# Antibody Fv mutations at the interface with a Paenibacillaceae DUF421 domain-containing protein

Target, a DUF421 domain-containing protein (residues unprefixed): MSETIVKLSQNNALMVEQLRQKGLSDEQIVNDAIARTLPVDDSMFEFDYNELSNFVEQELSTLQSALRDGYQIKYNTIRGIRCWILIVFEQDPVLVFDAGKEAVYATLNKTQQQQLQQVLSHGWQLSVLNEETGEIVIKPIG

Starting Fv (heavy chain H: and light chain L:, each numbered sequentially): VH: QVQLQQSGAELMKPGASVKISCKATGYTYLTNAMEWVKQRPGHGLEWIGEISFSFSLPNYNEKFKGKATFTADTSSNTAYMQLSSLTSEDSAVYYCARGILRDYYSFYYWGQGTSVTVSS VL: DIKMTQSPSSMYASLGERVTITCKASQDIDDYLSWFQQKPGKSPKTLIYRATTLKDGVPSRFSGSGSGQDYSLTISSLEYEDMGIYYCLQDDYTPFTFGSGTKLEIK

Here is the predicted structure of the unmutated complex.
Amino acid sequence: MSETIVKLSQNNALMVEQLRQKGLSDEQIVNDAIARTLPVDDSMFEFDYNELSNFVEQELSTLQSALRDGYQIKYNTIRGIRCWILIVFEQDPVLVFDAGKEAVYATLNKTQQQQLQQVLSHGWQLSVLNEETGEIVIKPIG
Amino acid sequence: QVQLQQSGAELMKPGASVKISCKATGYTYLTNAMEWVKQRPGHGLEWIGEISFSFSLPNYNEKFKGKATFTADTSSNTAYMQLSSLTSEDSAVYYCARGILRDYYSFYYWGQGTSVTVSS
Amino acid sequence: DIKMTQSPSSMYASLGERVTITCKASQDIDDYLSWFQQKPGKSPKTLIYRATTLKDGVPSRFSGSGSGQDYSLTISSLEYEDMGIYYCLQDDYTPFTFGSGTKLEIK
């Protein structure tokens, strides 16, 4: 892993990925965040993109690095991991909230697994349950 | 415009089994799970458990293991709960509930309820 | 299991009065707290989710507040149709658990 991979908050990561799914280029995301002209979110997520614009006022270079070189999420929650998979891969994973047995189940191909592994917070581990089907589980470490 | 439509009221004998259905219609942006809740007068609301439509992964409140069994039919967007070995303590109104994908809220929509009465 | 301690168990209040109902969780539930209203013979109706977010179509006189372990539902000016039983719920960890309810009666 590169020591230069920046970290985003979970909410900022979700907003960035939703904007990408809406079709904005990385350059458009940066420029519109600065200008406070990001589109109103008409998705079910109802993100307030003014929060991303507020972030850019203080952390522009962080956002630029995240879009250019990738990012890791600072602190994942089980629900945030689900939202990321849903936004980026358009698949609704299964969550287990049982204390001490927390888990996210999904079916991801190898490329998708690598993408998710890149962004997962250090406290979460992706394990492959079935290489042929792409069934995976994500659990807290330790 | 999401609706959770439950099957009708049931009058049952002790020792029998009953199966309650809950069908989601108008579904958009719903979670992959259906929740089940029991309500008895004087006992409040109790979470029985949940069933996902993917992975066939039920999760039961330990209190209801052996009492409740969940199944789901993804093609019809219908979840089922079977209650076995009925006693008078199983007389209650049973609700299904479903969440929304945004931040995963499990109890955003409620079914109309299914009254189960176990005769003495 | 996360215990939800709801109070009061019942109350009487006058029309136009400000009403506050509280829930205390036995641990931090990270704002995964919902409020429901149940009228006689009806299913629960979601008022508020994620501690403070008002569900669409719910009157603005309802509001939620709190964080961590301590949460409140407030009705700024009580109306006759607000009579019923109010429940909180945590959905942070399973088993998901409800408060014992607050019966709100007018006069």

All structures and effects described here were computed by modelling, and none was measured.

## CDR-H2 and the target's strands

The H:S52Q/L:D92S design ranked lower than the starting Fv, which remained the parent. H:Ser52 had rested against Val94, and L:Asp92 in CDR-L3 had formed a salt bridge with Arg79. The mutant could not be placed reliably, so crowding by glutamine and loss of the charge pair were only possible causes.

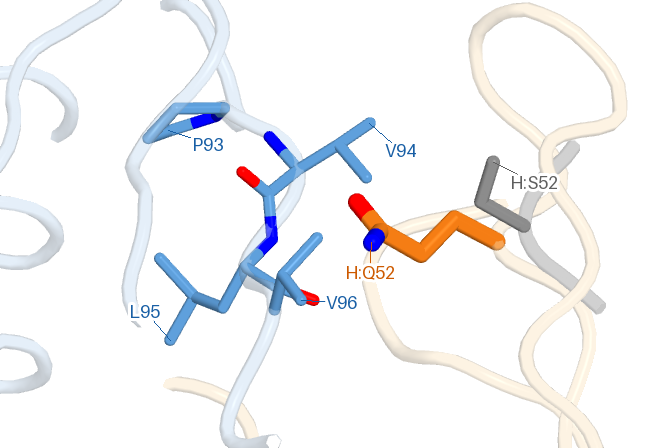
H:S52Q overlaid on the parent's pose near Val94 and Val96, with the old side chain gray, the new one orange and target residues blue. Throughout, dashed lines are the polar contacts of just the one model drawn; the text goes by what most predictions agree on, which may be fewer bonds.

With H:L57M/H:F107Y, predicted binding improved greatly, and this design became the parent. H:Met57 lay against Tyr105 as leucine had, and position 107 in CDR-H3 made no stable target contact with either ring. Elsewhere, H:Tyr104 left Arg82, hydrogen-bonded to Asn11 and met Leu14 and Gly80, while H:Leu101 lost Leu86 and its backbone bond to Arg82. This resettling of CDR-H3 may have produced the gain, but neither mutation could be credited individually.

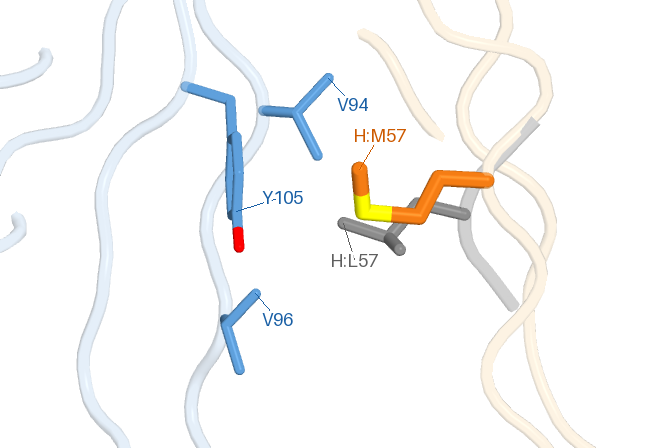
H:L57M beside Val94, Val96 and Tyr105.

## CDR-H3 and the helices around Arg79

H:Y104Q scored far below the parent. The tyrosine had hydrogen-bonded to Asn11 and nestled among Asn11, Leu14, Arg79, Gly80 and Cys83, whereas glutamine touched only Arg79 and Arg82. A flexible amide apparently could not replace a broad ring with a hydroxyl at its tip.

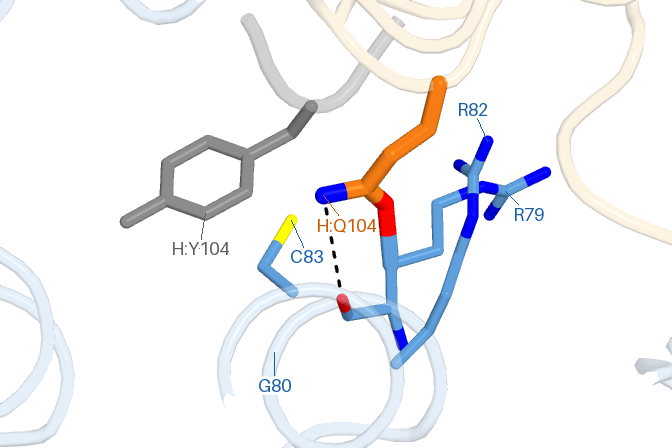
H:Y104Q near Arg79, Gly80, Arg82 and Cys83, with the parent overlaid on the new pose.

H:S52G/L:Y32L was expected to be a much weaker binder. The mutations removed the side chain touching Val94 and the CDR-L1 ring lying against Arg79. Flat rings suit arginine's planar group better than leucine does, but no dependable pose emerged to show which loss mattered.

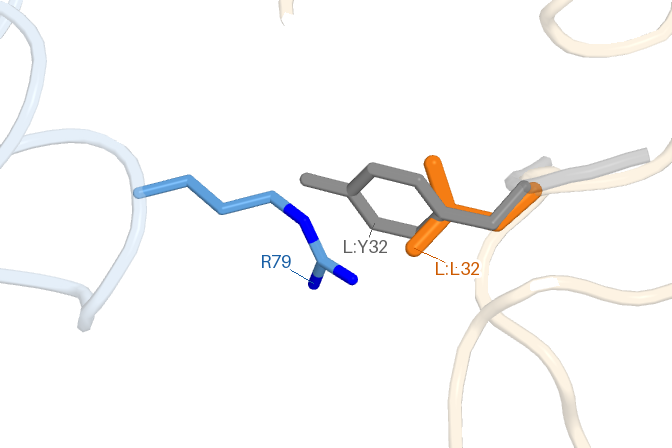
L:Y32L beside Arg79, overlaid on the parent's pose.

Predicted binding was reduced by H:L101V/H:R102Y. H:Leu101 had contacted Met44 and Arg82, while the shorter valine met only Leu86. H:Tyr102 leaned on Met44, which arginine had merely grazed, but this seemed insufficient to compensate.

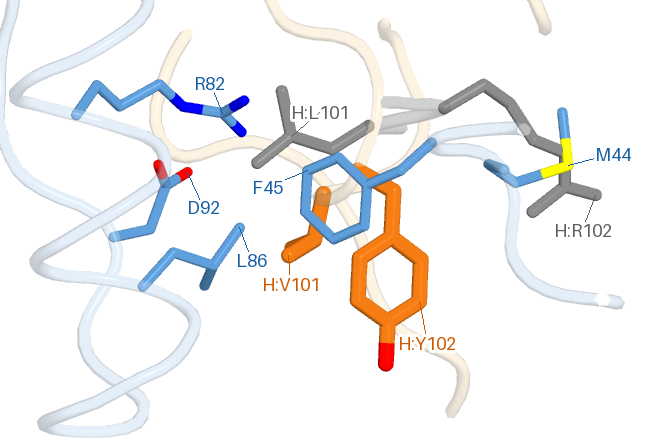
H:L101V/H:R102Y near Met44, Arg82 and Leu86, with the parent overlaid on the new pose.

## CDR-H1, CDR-H2 and CDR-L3

The CDR-H2 pair H:F55H/H:M57V ranked much lower, and its binding geometry was uncertain. H:Phe55 had covered Val94, Tyr105, Ala106 and Glu135, with H:Met57 also on Tyr105. A smaller polar ring and a shorter neighbour may have covered these strands poorly.

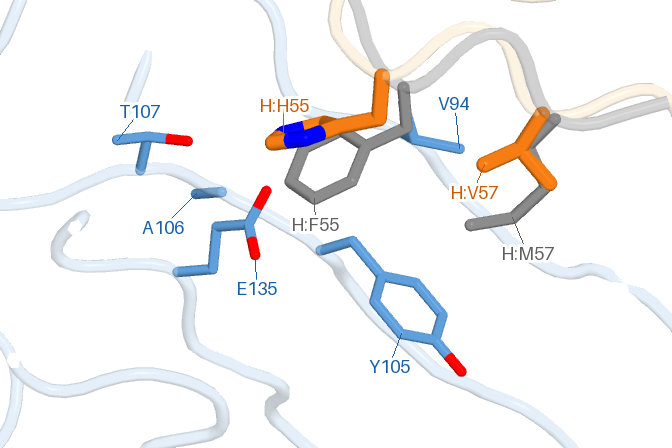
H:F55H/H:M57V overlaid on the parent's pose near Val94, Tyr105, Ala106 and Glu135.

In CDR-H1, H:L30N/H:N32Y was predicted to be very harmful. H:Leu30 had only brushed Asp92, but H:Asn32 had sat against it and made hydrogen bonds involving both backbones. Tyrosine might not fit that close polar arrangement, although the mutant gave no trustworthy pose to check.

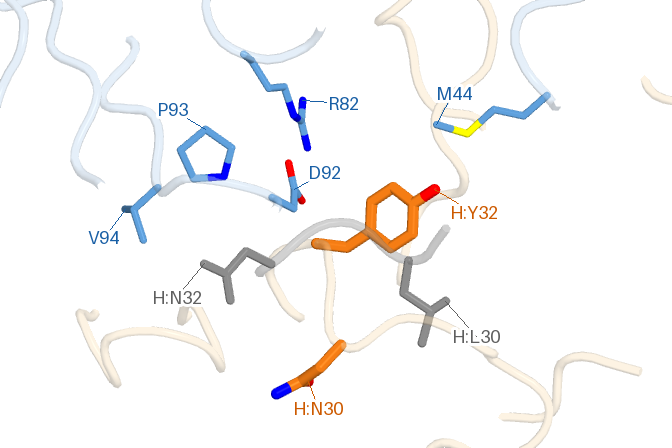
H:L30N/H:N32Y overlaid on the parent's pose near Arg82, Asp92 and Pro93.

H:T31E/L:D91W scored below the parent. H:Glu31, like threonine, scarcely reached Arg82 and Asp92. L:Trp91 retained the backbone bond to Arg79 and added side-chain contact with it. However, the bond from H:Tyr104 to Asn11, the backbone bond from L:Asp92 to Arg79 and the contact of L:Tyr93 with Phe97 disappeared, suggesting that the added bulk disturbed neighbouring residues.

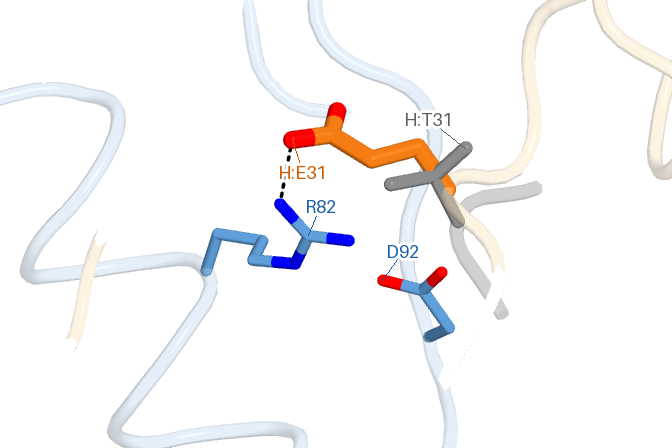
H:T31E beside Arg82 and Asp92.

For H:S52A/H:F55Y, predicted binding fell. H:Ala52 still touched Val94, and H:Tyr55 kept phenylalanine's contacts while adding hydrogen bonds to Ala106 and Thr107. H:Leu101 gained Leu86 and Asp92, but H:Tyr104 lost Asn11, Leu14 and Gly80. The new bonds on the strands may have come at the expense of the fit against the helices.

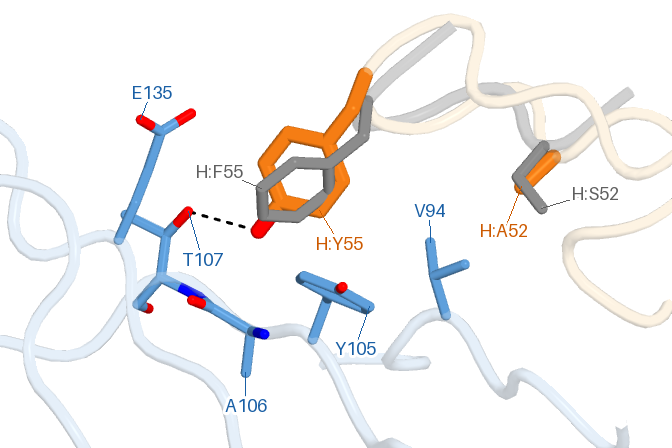
H:S52A/H:F55Y near Val94, Tyr105, Ala106 and Thr107.

H:Y29F/L:Y93L ranked far lower. H:Phe29 preserved the contact with Met44, whereas L:Leu93 barely reached Phe97, Ala99 and Glu102, which tyrosine had covered. H:Leu101 also traded Met44 and Arg82 for Asp92, and H:Tyr104 lost its bond to Asn11. The missing CDR-L3 ring was a plausible cause, though it was not tested separately.

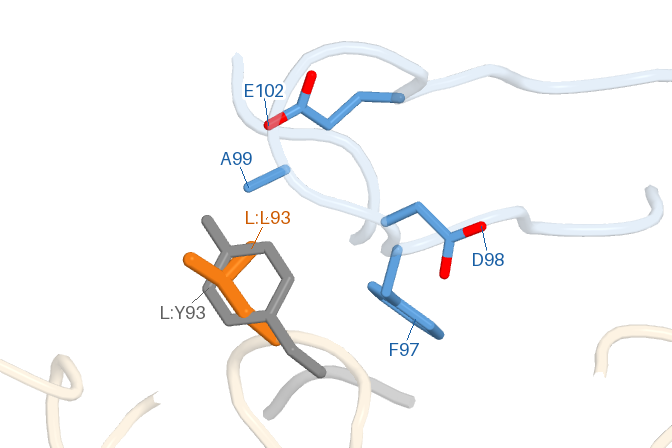
L:Y93L beside Phe97, Ala99 and Glu102.

## CDR-H3 and neighbouring residues

H:L101I/L:Y32F improved predicted binding and was carried forward. H:Ile101 kept Met44 and Arg82 and added Leu86 and Asp92, perhaps because its branching suited this partly nonpolar patch. L:Phe32 lay against Arg79 as tyrosine had, so that contact did not need the hydroxyl. The two contributions were not separated.

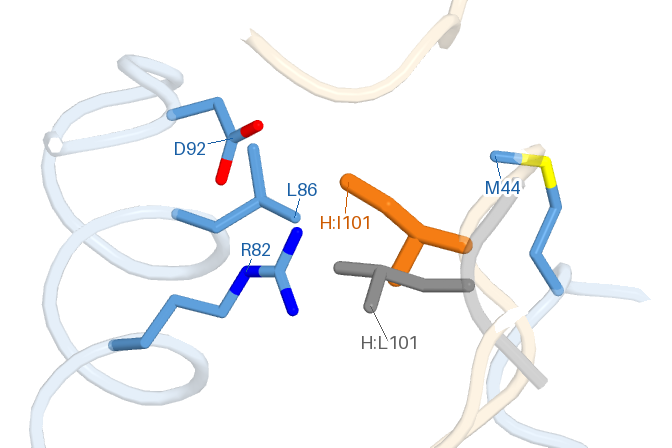
H:L101I among Met44, Arg82, Leu86 and Asp92.

H:D103G was predicted to be helpful and gave the next parent. Glycine gave up aspartate's contact with Phe45 but kept the backbone-to-backbone hydrogen bond with Met44. Contacts alone did not explain the gain; glycine may have relaxed the loop or removed an unfavourable charge beside hydrophobic residues.

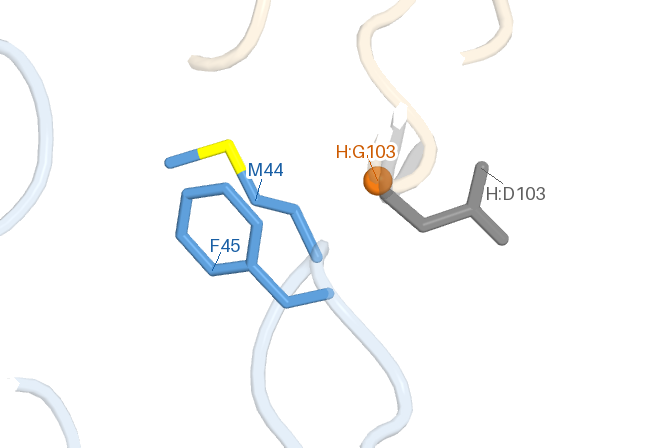
H:D103G beside Met44 and Phe45.

H:L30P/H:Y104L was expected to bind far more weakly. H:Tyr104 had by then been hydrogen-bonding to both Gln10 and Asn11; leucine lost these bonds along with Leu14 and Gly80, keeping only Arg79 and Cys83. H:Pro30 lost a marginal contact with Asp92. A new bond from H:Asn59 to Asp98 did not offset the losses.

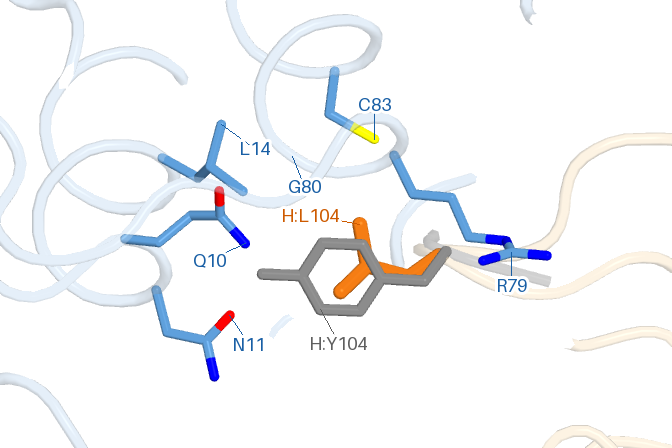
H:Y104L near Gln10, Asn11, Leu14, Arg79 and Cys83.

H:R102Y/L:Y49I scored well below the parent, by a large margin. H:Tyr102 retained arginine's contact with Glu46, without the complementary charge, and added Met44, while framework residue L:Ile49 lost a faint touch on Glu46. Met44 gained H:Ile100 but lost H:Ile101 and its bond to H:Gly103, and H:Tyr104 lost its bond to Gln10. The new ring may have displaced the loop.

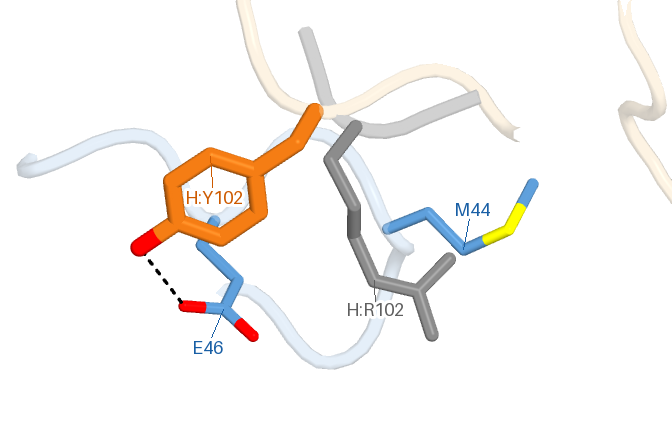
H:R102Y beside Met44 and Glu46.

H:Y104I sharply reduced predicted binding. Isoleucine touched Arg79 and Cys83 but no longer reached Leu14 or Gly80, and it could not hydrogen-bond to Gln10 or Asn11. Hydrophobicity alone appeared inadequate at this site.

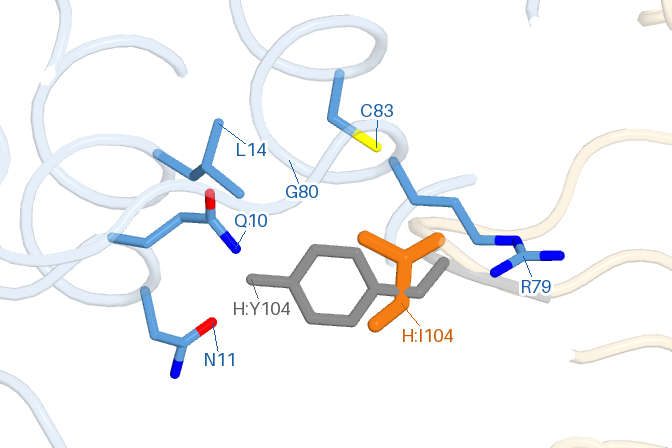
H:Y104I near Gln10, Asn11, Leu14, Arg79 and Cys83.

H:Y104L on its own ranked lower, though less severely than isoleucine. Both kept only Arg79 and Cys83, so contacts did not account for their difference. The larger drop with H:L30P/H:Y104L suggested that proline had carried a cost of its own.

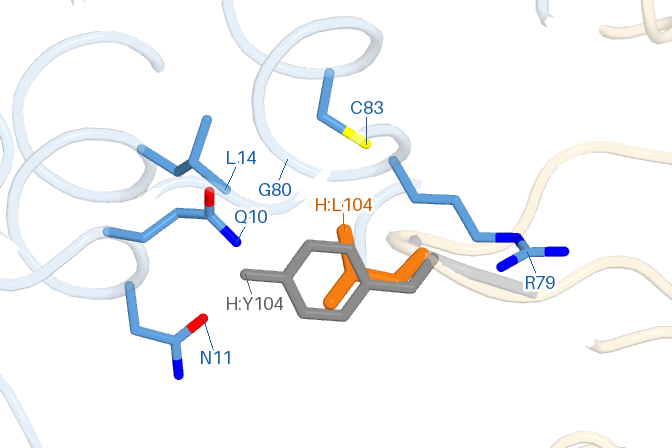
H:Y104L as a single mutation near Gln10, Asn11, Arg79 and Cys83.

With L:D31N, predicted binding was essentially unchanged, and the parent was retained. Neither aspartate nor asparagine at this CDR-L1 position contacted the target consistently, which probably made the lost charge harmless.

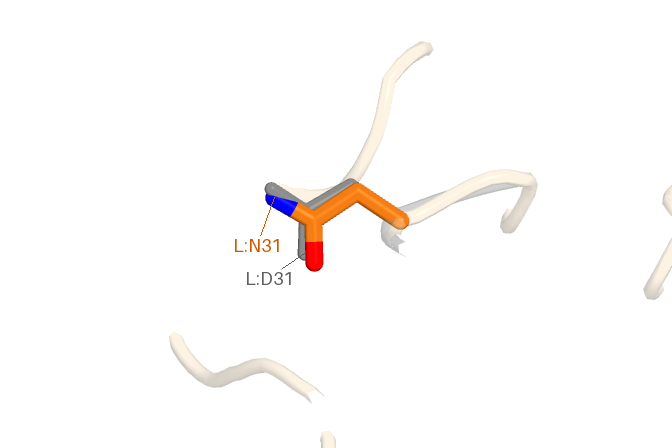
L:D31N, with no target residue close enough to be drawn.

## The interface as a whole

The best design carried H:L57M/H:L101I/H:D103G/H:F107Y/L:Y32F, ranked far above the starting Fv and had a confidently predicted interface.

Its sequence: VH: QVQLQQSGAELMKPGASVKISCKATGYTYLTNAMEWVKQRPGHGLEWIGEISFSFSMPNYNEKFKGKATFTADTSSNTAYMQLSSLTSEDSAVYYCARGIIRGYYSYYYWGQGTSVTVSS VL: DIKMTQSPSSMYASLGERVTITCKASQDIDDFLSWFQQKPGKSPKTLIYRATTLKDGVPSRFSGSGSGQDYSLTISSLEYEDMGIYYCLQDDYTPFTFGSGTKLEIK

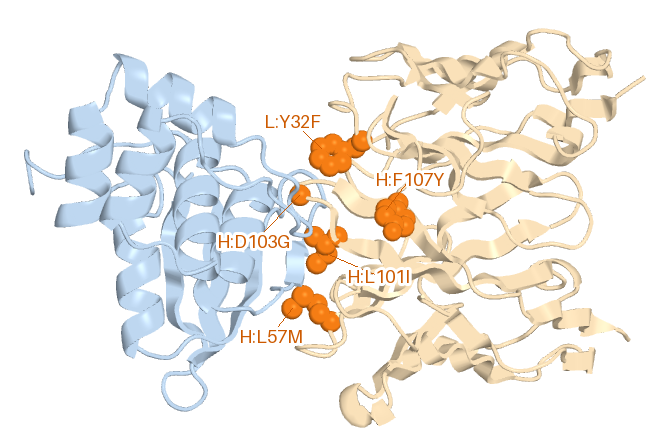
The final complex, with the target pale blue, the binder pale orange and side chains that differ from the start as orange spheres.

The predictions most clearly favoured tyrosine at H:104, with its ring against Leu14, Arg79, Gly80 and Cys83 and hydrogen bonds to Gln10 and Asn11. Glutamine, isoleucine and leucine all fared worse. Beside it, they favoured glycine at H:103, whose backbone bonded to Met44.

The other preferences rested on paired mutations and were less certain. The modelled interface favoured isoleucine at H:101 against Met44, Arg82 and Leu86, and arginine at H:102 beside Glu46. Arg79 was held by an aromatic ring at L:32, the backbone of L:Asp91 and the charge of L:Asp92. H:Ser52, H:Phe55 and H:Met57 covered the strands around Val94 and Tyr105, H:Asn32 supplied hydrogen bonds to Asp92, and L:Tyr93 spanned Phe97, Ala99 and Glu102.

The predictions argued against replacing contacting rings with aliphatic side chains, and against adding bulky rings at H:32, H:102 or L:91. They also disfavoured designs that gained local contacts while loosening the hold of H:Tyr104 on the target's helices.